# Changing an antibody Fv against a helix-turn-helix protein

The target is a helix-turn-helix type 11 domain-containing protein from Anaerolineaceae.

Target sequence: MDKTNKTEPAVGGGGQGLRTRGSVRYLDYTLVNILRQLPAGEKISMTDLAAARGCSERELRARIEALRRAGYPILSSTAKGGSGYWLDPAPEAVKQWKARTVRRAVKIIGLANAVQLELWDGDDEHNLDN

Starting Fv, with VH and VL each numbered sequentially: VH: EVQLQQSGADLVKPGASVKLSCTASGFTFTNYQMHWVKQRPEQGLEWIGRIIPANGSTKYDPKFQGKATITTDTSSNTAYLQLSSLTSEDTAVYYCASVNFSDDNLTEYWGQGTSVTVSS VL: DIQMTQSPASLSASVGETVTITCRASGNIKGNLAWYQQKQGKSPQLLVYSASNLADGVPSRFSGSGSGTQYSLKINSLQPEDFGSYYCQHYNVHYRTFGGGTKLEIK

In silico complex, binder last:
Amino acid sequence: MDKTNKTEPAVGGGGQGLRTRGSVRYLDYTLVNILRQLPAGEKISMTDLAAARGCSERELRARIEALRRAGYPILSSTAKGGSGYWLDPAPEAVKQWKARTVRRAVKIIGLANAVQLELWDGDDEHNLDN
Amino acid sequence: EVQLQQSGADLVKPGASVKLSCTASGFTFTNYQMHWVKQRPEQGLEWIGRIIPANGSTKYDPKFQGKATITTDTSSNTAYLQLSSLTSEDTAVYYCASVNFSDDNLTEYWGQGTSVTVSS
Amino acid sequence: DIQMTQSPASLSASVGETVTITCRASGNIKGNLAWYQQKQGKSPQLLVYSASNLADGVPSRFSGSGSGTQYSLKINSLQPEDFGSYYCQHYNVHYRTFGGGTKLEIK
Repeated sequence: MDKTNKTEPAVGGGGQGLRTRGSVRYLDYTLVNILRQLPAGEKISMTDLAAARGCSERELRARIEALRRAGYPILSSTAKGGSGYWLDPAPEAVKQWKARTVRRAVKIIGLANAVQLELWDGDDEHNLDN
Repeated sequence: EVQLQQSGADLVKPGASVKLSCTASGFTFTNYQMHWVKQRPEQGLEWIGRIIPANGSTKYDPKFQGKATITTDTSSNTAYLQLSSLTSEDTAVYYCASVNFSDDNLTEYWGQGTSVTVSS
Repeated sequence: DIQMTQSPASLSASVGETVTITCRASGNIKGNLAWYQQKQGKSPQLLVYSASNLADGVPSRFSGSGSGTQYSLKINSLQPEDFGSYYCQHYNVHYRTFGGGTKLEIK
């Protein structure tokens, strides 16, 4: 999939623009505009944002990731009252979102490290004396 | 060709309910927001609310909370506006409009309007 | 809640004149403003979105401008078909708010 990460046209192709992975990486600036439109303190759910943009939730997550990697302060929450996205460049808001995100990542790493095959016995018996 | 076809005029009595329809053709219904707008005789436009047909999510102007209910039937590409407990204040033309944010341009289509008259 | 104050409420002008209609938002709406034309007995039609972008098929004699809380629709060289009512509207993915409207009549 090397043809999607070039600033020049692919061999035999007329493609233009910045492409960075997989089939095509887009910076979906319409998503930025939708999020910028939100009143202060409001957010939009993943399902509503994907529907409004006419894409799947899987594709929406990929577009949000691309925008975050490009530096856009797209924040999110899974708090009670529903998850949602919003745009907020305020340093404290970004700091709080980063802290929550890092804590989740540490828990995921911890879960991955907890699986130990020497504690699992493939014959449906556990061998815990090692 | 893109069209929004609205149901015909209604004459209704106070206290009753009415359900207006707006049927879309010529586009993918689930890629649009469907909006409803009220216009009383010789008056301006009032936004009632909208629905996202893909997930059924609704938003209403506070003035219409409890008065209006917006639903869709995606199998028939139809949006509905139900108005309850009708009064003379509900006499108006009601428009549906489709709005698409899925491309780089704002794309809108409007229905022809449905006249509702509330009288005893 | 954003409120839209549109002025003037009515306007009389002659063919060939230039007119300007204004909208003031109660808070910064960041250019998220549309202009609509409604001819007598017809549905509203989008003229301008994002404050200054003409919708498809709209003549270039129409122009929108503004930022923050102050927005304008300008119609250069009025034509007979420009009569009707004009509305501004603030919008976002959740809500929309219309201004009170301007009735444009030919003299």

All structures and outcomes here are computed predictions, so real binding may differ.

## VH R50V

VH Arg50, in CDR-H2, only grazes target Asp48. Changing it to valine is predicted to be deleterious, and the starting Fv remains the template. The candidate has no reliable pose, but a positive charge near Asp48 may matter despite the slight contact.

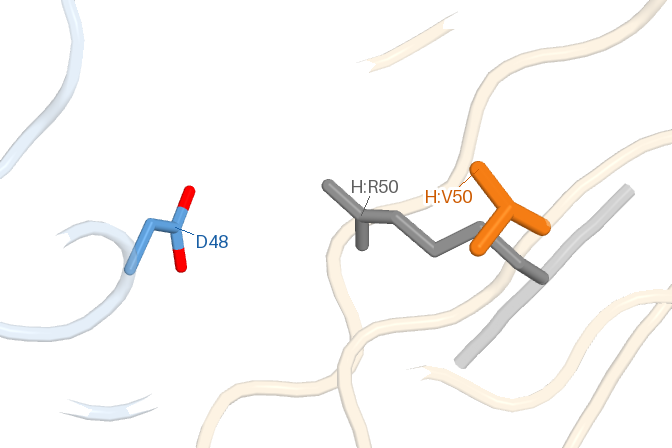
VH R50V beside target Asp48, with the old side chain gray, the new one orange and target residues blue. Only one of the repeated predictions is pictured each time, with dashes for its possible hydrogen bonds; the text goes by what most predictions agree on, which may be fewer bonds.

## VH S102N with VL N92D and H94S

VH Ser102, in CDR-H3, brushes target Arg53. In CDR-L3, VL Asn92 rests against target Gln37, while VL His94 contacts target Leu38 and Ile44 and hydrogen-bonds to the Lys43 backbone. Predicted affinity decreases. The complex is too uncertain to read, and losing the histidine ring is only one possible cause.

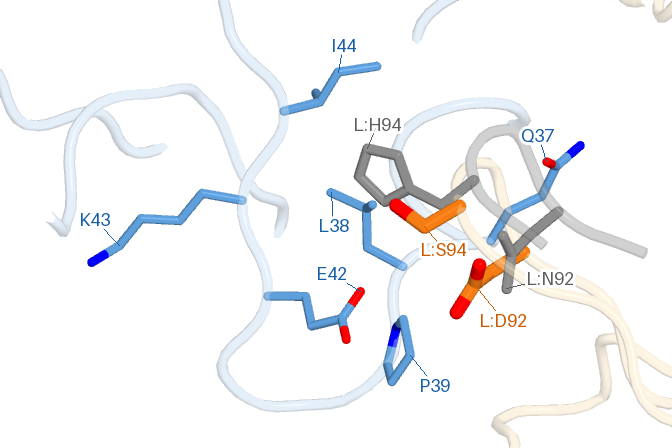
VL H94S and N92D with target Gln37, Leu38, Lys43 and Ile44.

## VH D103R

VH Asp103, in CDR-H3, makes marginal contact with target Thr30 and Arg53. With the charge reversed, predicted affinity increases greatly, and this candidate becomes the template.

The pose shifts. VH Asn55 now meets target Ala51, and hydrogen bonds form from VH Asp104 to target Asn33 and from VL Lys30 to the target Leu38 backbone. VH Phe101 loses its backbone bond to target Arg53. The new arginine has no steady partner, so the benefit probably comes indirectly, through the altered fit.

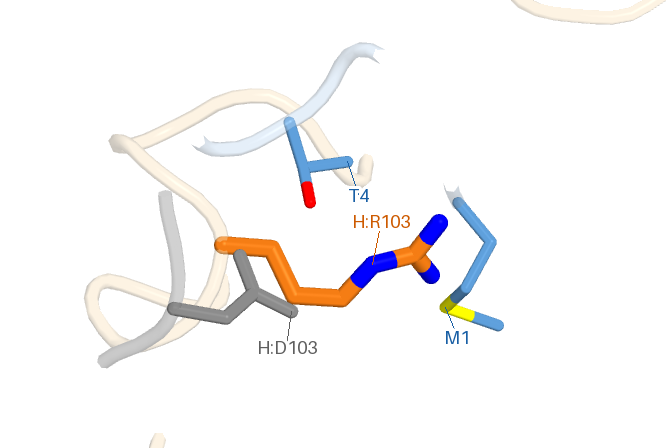
VH D103R with target Met1 and Thr4, the old binder laid onto the new pose.

## VH N31S and S102H with VL L54F

VH Asn31, in CDR-H1, skims target Arg53, and VH Ser102 skims target Thr30 and Arg53. VL Leu54, in CDR-L2, has no consistent target contact. The combination is predicted to be strongly deleterious. Histidine may be too bulky at VH 102, but no dependable pose emerges and the changes cannot be separated.

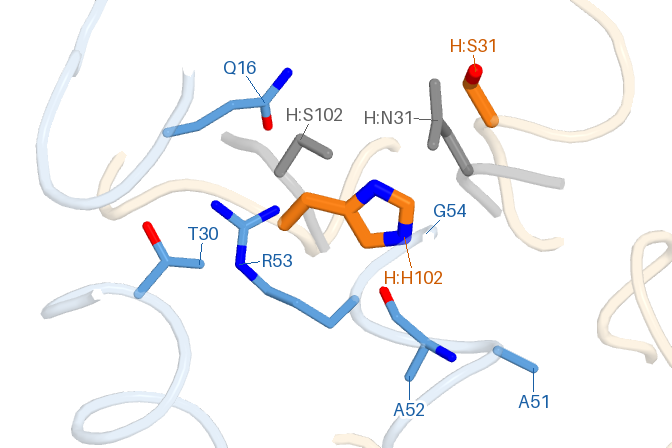
VH S102H and N31S with target Thr30 and Ala51 through Gly54.

## VH N55L with VL N32A and Y91F

VH Asn55, in CDR-H2, hydrogen-bonds to target Asp48 and the Thr47 backbone and lies against Ala51. VL Asn32 (CDR-L1) and Tyr91 (CDR-L3) both contact target Gln37. Predicted affinity decreases sharply, and the Fv cannot be placed with confidence. Each change removes a polar group beside a polar target residue, a plausible shared cause.

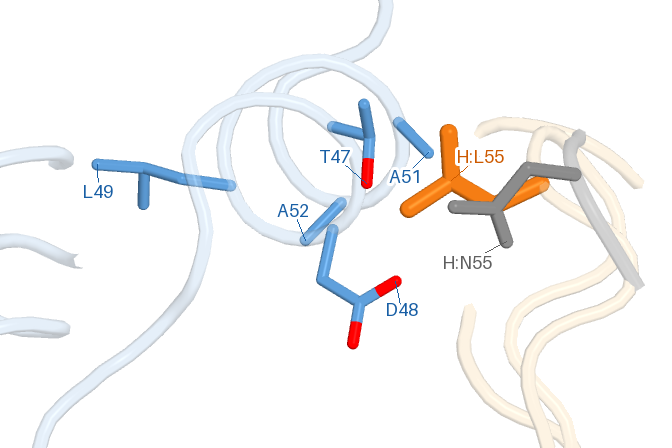
VH N55L, laid onto the template's pose, with target Thr47, Asp48 and Ala51.

## VH S102T

VH Ser102 lightly touches target Thr30 and Arg53, and threonine adds a methyl group while keeping the hydroxyl. The change is predicted to be beneficial and joins the template.

In a shifted pose, the VH Thr102 backbone hydrogen-bonds to target Asn33, which loses its bond to VH Asp104. VH Phe101 reaches target Gln37, and VH Arg103 settles against target Tyr29 while bonding through its backbone to Thr30. The small, branched side chain may favor a loop shape that fits this helix.

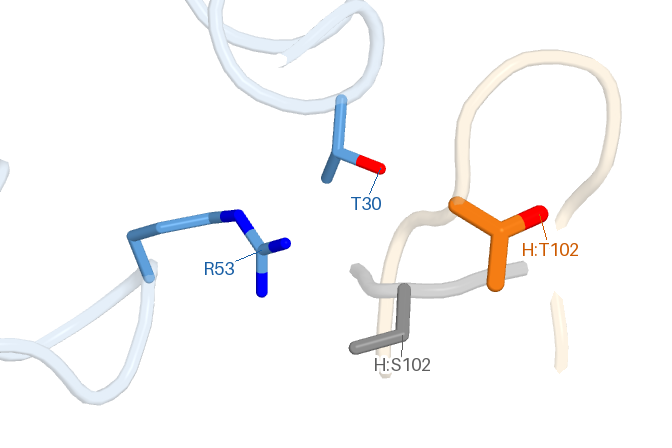
VH S102T with target Thr30 and Arg53.

## VL H94R

VL His94 sits against target Leu38 and Ile44 and bonds to the Lys43 backbone. Arginine here is predicted to be deleterious.

It keeps target Ile44 and forms a salt bridge with Glu42, but gives up Leu38 and Lys43. Although contacts appear elsewhere, CDR-H2 loses packing on target Ala51 and a bond to Asp48. The salt bridge apparently cannot replace the fit of the compact ring.

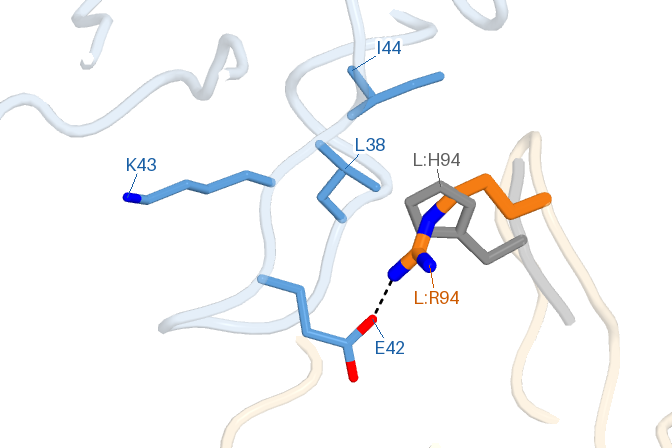
VL H94R with target Leu38, Glu42, Lys43 and Ile44.

## VH T102A

VH Thr102 bonds to target Asn33 through backbone atoms that alanine also has. Predicted affinity decreases steeply.

VH Ala102 merely grazes target Thr30, and the pose moves. VH Ile52, Phe101 and Arg103 lose their links to target Ala52, Gln37 and Thr30, respectively. This suggests that a side chain can matter by positioning the backbone.

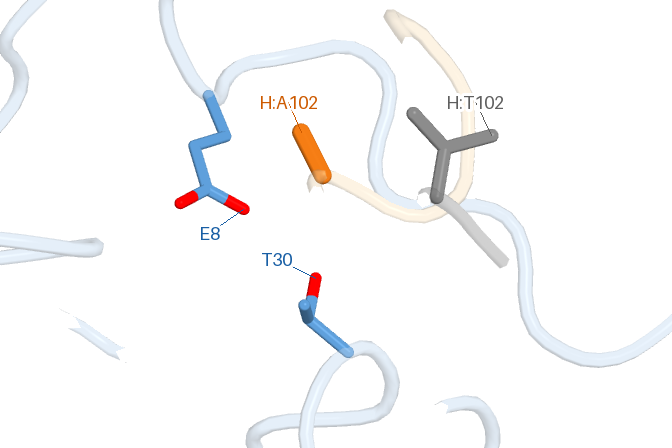
VH T102A with target Glu8 and Thr30.

## VL Y95H

VL Tyr95, in CDR-L3, lies against target Glu42 and hydrogen-bonds to it. Histidine is predicted to be highly deleterious and yields no trustworthy pose. Its shorter side chain may fail to reach the carboxylate.

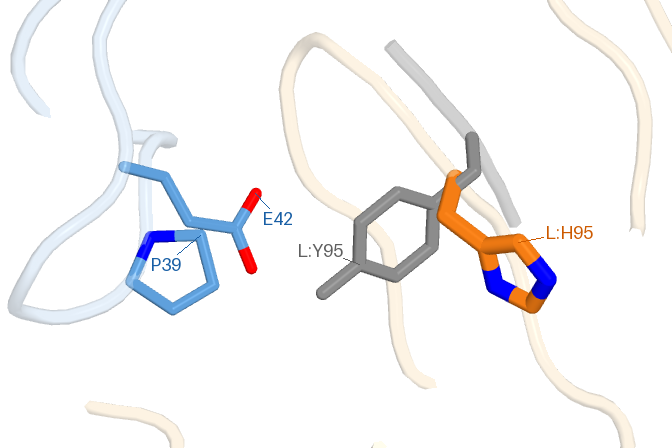
VL Y95H, laid onto the template's pose, with target Pro39 and Glu42.

## VH F101Y

This change adds a hydroxyl to VH Phe101, the CDR-H3 ring resting on target Ile34 and Gln37. Predicted affinity decreases. Both contacts survive, but VL Val93 loses its backbone bond to target Gln37. The hydroxyl may disturb this partly nonpolar spot, where both chains meet the target.

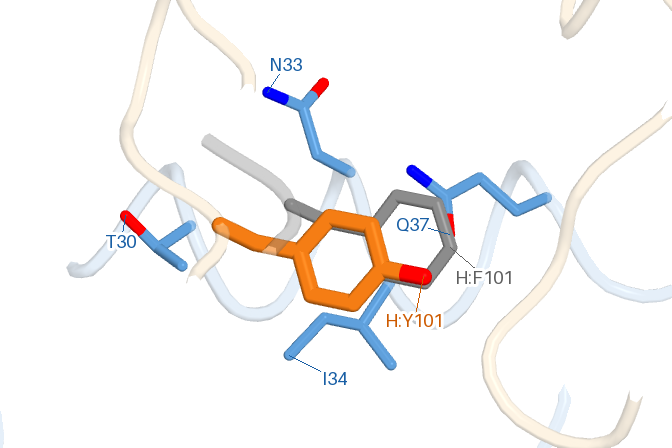
VH F101Y with target Thr30, Asn33, Ile34 and Gln37.

## VH N31G and N105D with VL K30R

VH Asn31 brushes target Ala52 and Gly54, and VH Asn105, in CDR-H3, brushes target Asn33. VL Lys30, in CDR-L1, bonds through its backbone to target Arg36 and also bonds to the Leu38 backbone. Predicted affinity increases, and all three changes enter the template.

VH Gly31 and Asp105 stay at the fringe of the interface. VL Arg30 exchanges the lysine's bonds for one to the backbone of target Leu87, in a strand. Arginine's reach may help, but no single change can be credited.

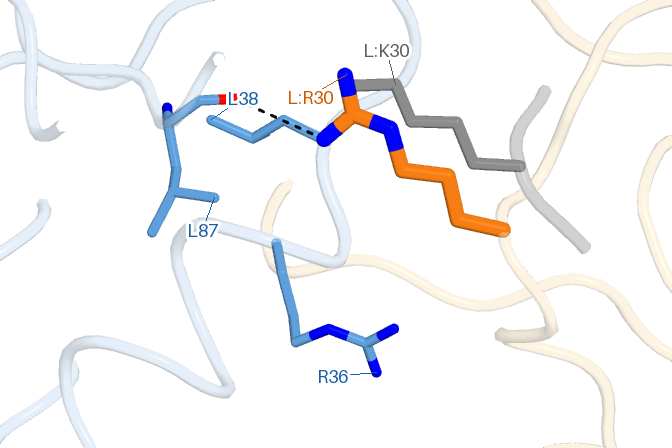
VL K30R with target Arg36, Leu38 and Leu87.

## VH G31L, N55R and F101L

VH Gly31 skims target Ala51 through Gly54. VH Asn55 contacts target Thr47 and Ala51 and bonds to Asp48, while VH Phe101 covers target Ile34 and Gln37. Together the changes are predicted to be severely deleterious. The pose is unresolved, so crowding at VH 31 or 55 and loss of the aromatic ring all remain possible causes.

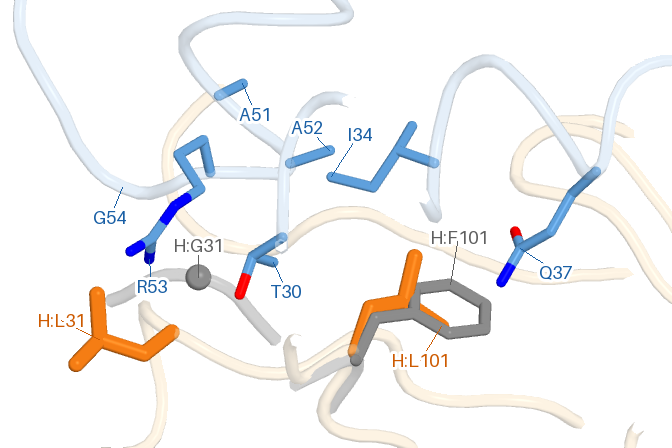
VH F101L and G31L with target Ile34, Gln37 and Ala51 through Gly54.

## VH T102A on the updated template

VH Thr102 still makes its backbone bond to target Asn33. With alanine, predicted affinity decreases. The new residue scarcely reaches target Thr30, the pose shifts, and VH Arg103 loses its hold on target Tyr29 and Thr30. Threonine again appears to position its neighbor.

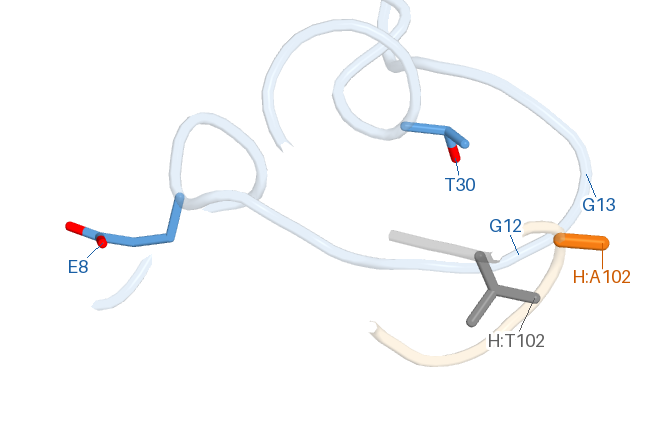
VH T102A with target Glu8, Gly12, Gly13 and Thr30.

## VH R103G

VH Arg103 leans on target Tyr29 and bonds through its backbone to Thr30. Removing its side chain brings a large decrease in predicted affinity.

Glycine keeps the backbone bond but loses the packing. VH Thr102 also loses its bond to target Asn33, and VL Tyr95 its packing against target Glu42. Arginine probably supplies contact surface, while glycine may also loosen the loop.

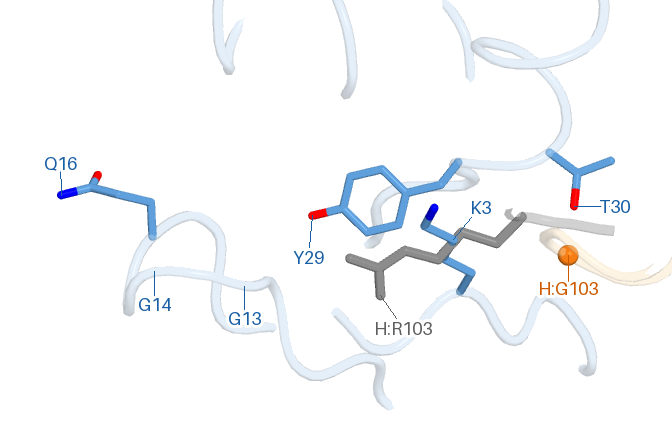
VH R103G with target residues including Tyr29 and Thr30.

## VL H94R on the updated template

VL His94 retains its contacts with target Leu38, Ile44 and the Lys43 backbone. The change to arginine is predicted to be deleterious here too.

VL Arg94 pairs with target Glu42 and touches Ile44. As the pose shifts, VL Asn28 gains a bond between its backbone and that of target Ala40, and VL His90 meets target Pro39. These gains seem not to offset the histidine's lost contacts.

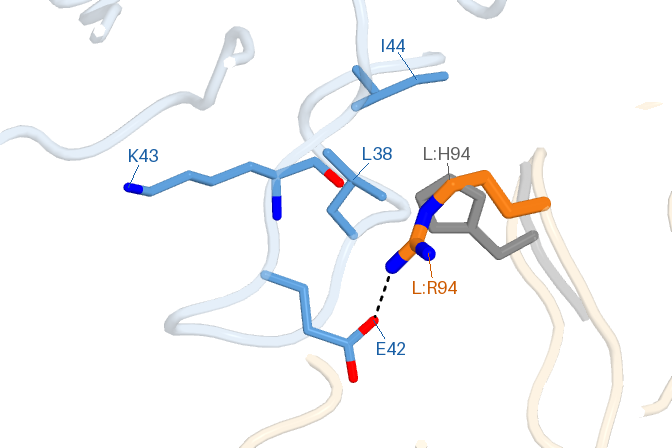
VL H94R beside target Leu38, Glu42, Lys43 and Ile44.

## VH F101M, R103K and Y109S

All three positions belong to CDR-H3. VH Phe101 contacts target Ile34 and Gln37, VH Arg103 engages target Tyr29 and Thr30, and VH Tyr109 has no steady target partner. Predicted affinity decreases, so the template stands.

The pose shifts, with VH Met101 moving onto target Thr30 and VH Lys103 keeping only target Tyr29. VH Ser109 remains unengaged. Despite gains elsewhere, CDR-H2 loses packing on target Ala51 and a bond to Asp48. Losing the phenyl ring may contribute, but its effect is not isolated.

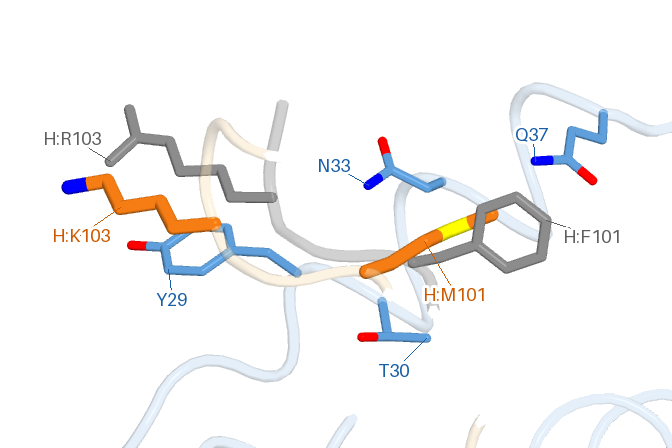
VH R103K and F101M with target Tyr29, Thr30, Asn33 and Gln37, the old binder laid onto the new pose.

## The resulting Fv: VH N31G, S102T, D103R and N105D with VL K30R

The best design has far higher predicted affinity than the start, and its interface is modelled with moderate confidence.

Final Fv: VH: EVQLQQSGADLVKPGASVKLSCTASGFTFTGYQMHWVKQRPEQGLEWIGRIIPANGSTKYDPKFQGKATITTDTSSNTAYLQLSSLTSEDTAVYYCASVNFTRDDLTEYWGQGTSVTVSS VL: DIQMTQSPASLSASVGETVTITCRASGNIRGNLAWYQQKQGKSPQLLVYSASNLADGVPSRFSGSGSGTQYSLKINSLQPEDFGSYYCQHYNVHYRTFGGGTKLEIK

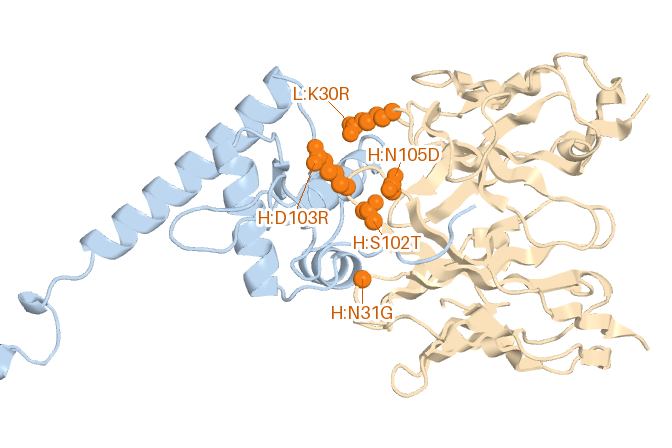
The whole final complex, with the target pale blue, the binder pale orange and side chains that differ from the start as orange spheres.

## What the predictions favor

Along the target's helical surface from Tyr29 to Gln37, the predictions favor a nonpolar aromatic ring at VH 101, small, branched threonine at VH 102 and long arginine at VH 103. Single changes support each preference.

On the target loop from Leu38 to Ile44, they favor compact histidine at VL 94 and hydrogen-bonding tyrosine at VL 95. Near target Asp48, they favor keeping the positive VH Arg50. The polar VH Asn55 and Ser57 also bond to that aspartate, and VL Asn32, Tyr91 and Asn92 surround target Gln37, though none of these five is tested alone. Likewise, VH Gly31, VH Asp105 and VL Arg30 are supported only as a group.

The predictions argue against valine at VH 50, tyrosine at VH 101, alanine at VH 102, aspartate or glycine at VH 103, and histidine at VL 95. They also disfavor arginine at VL 94, even with the salt bridge it offers.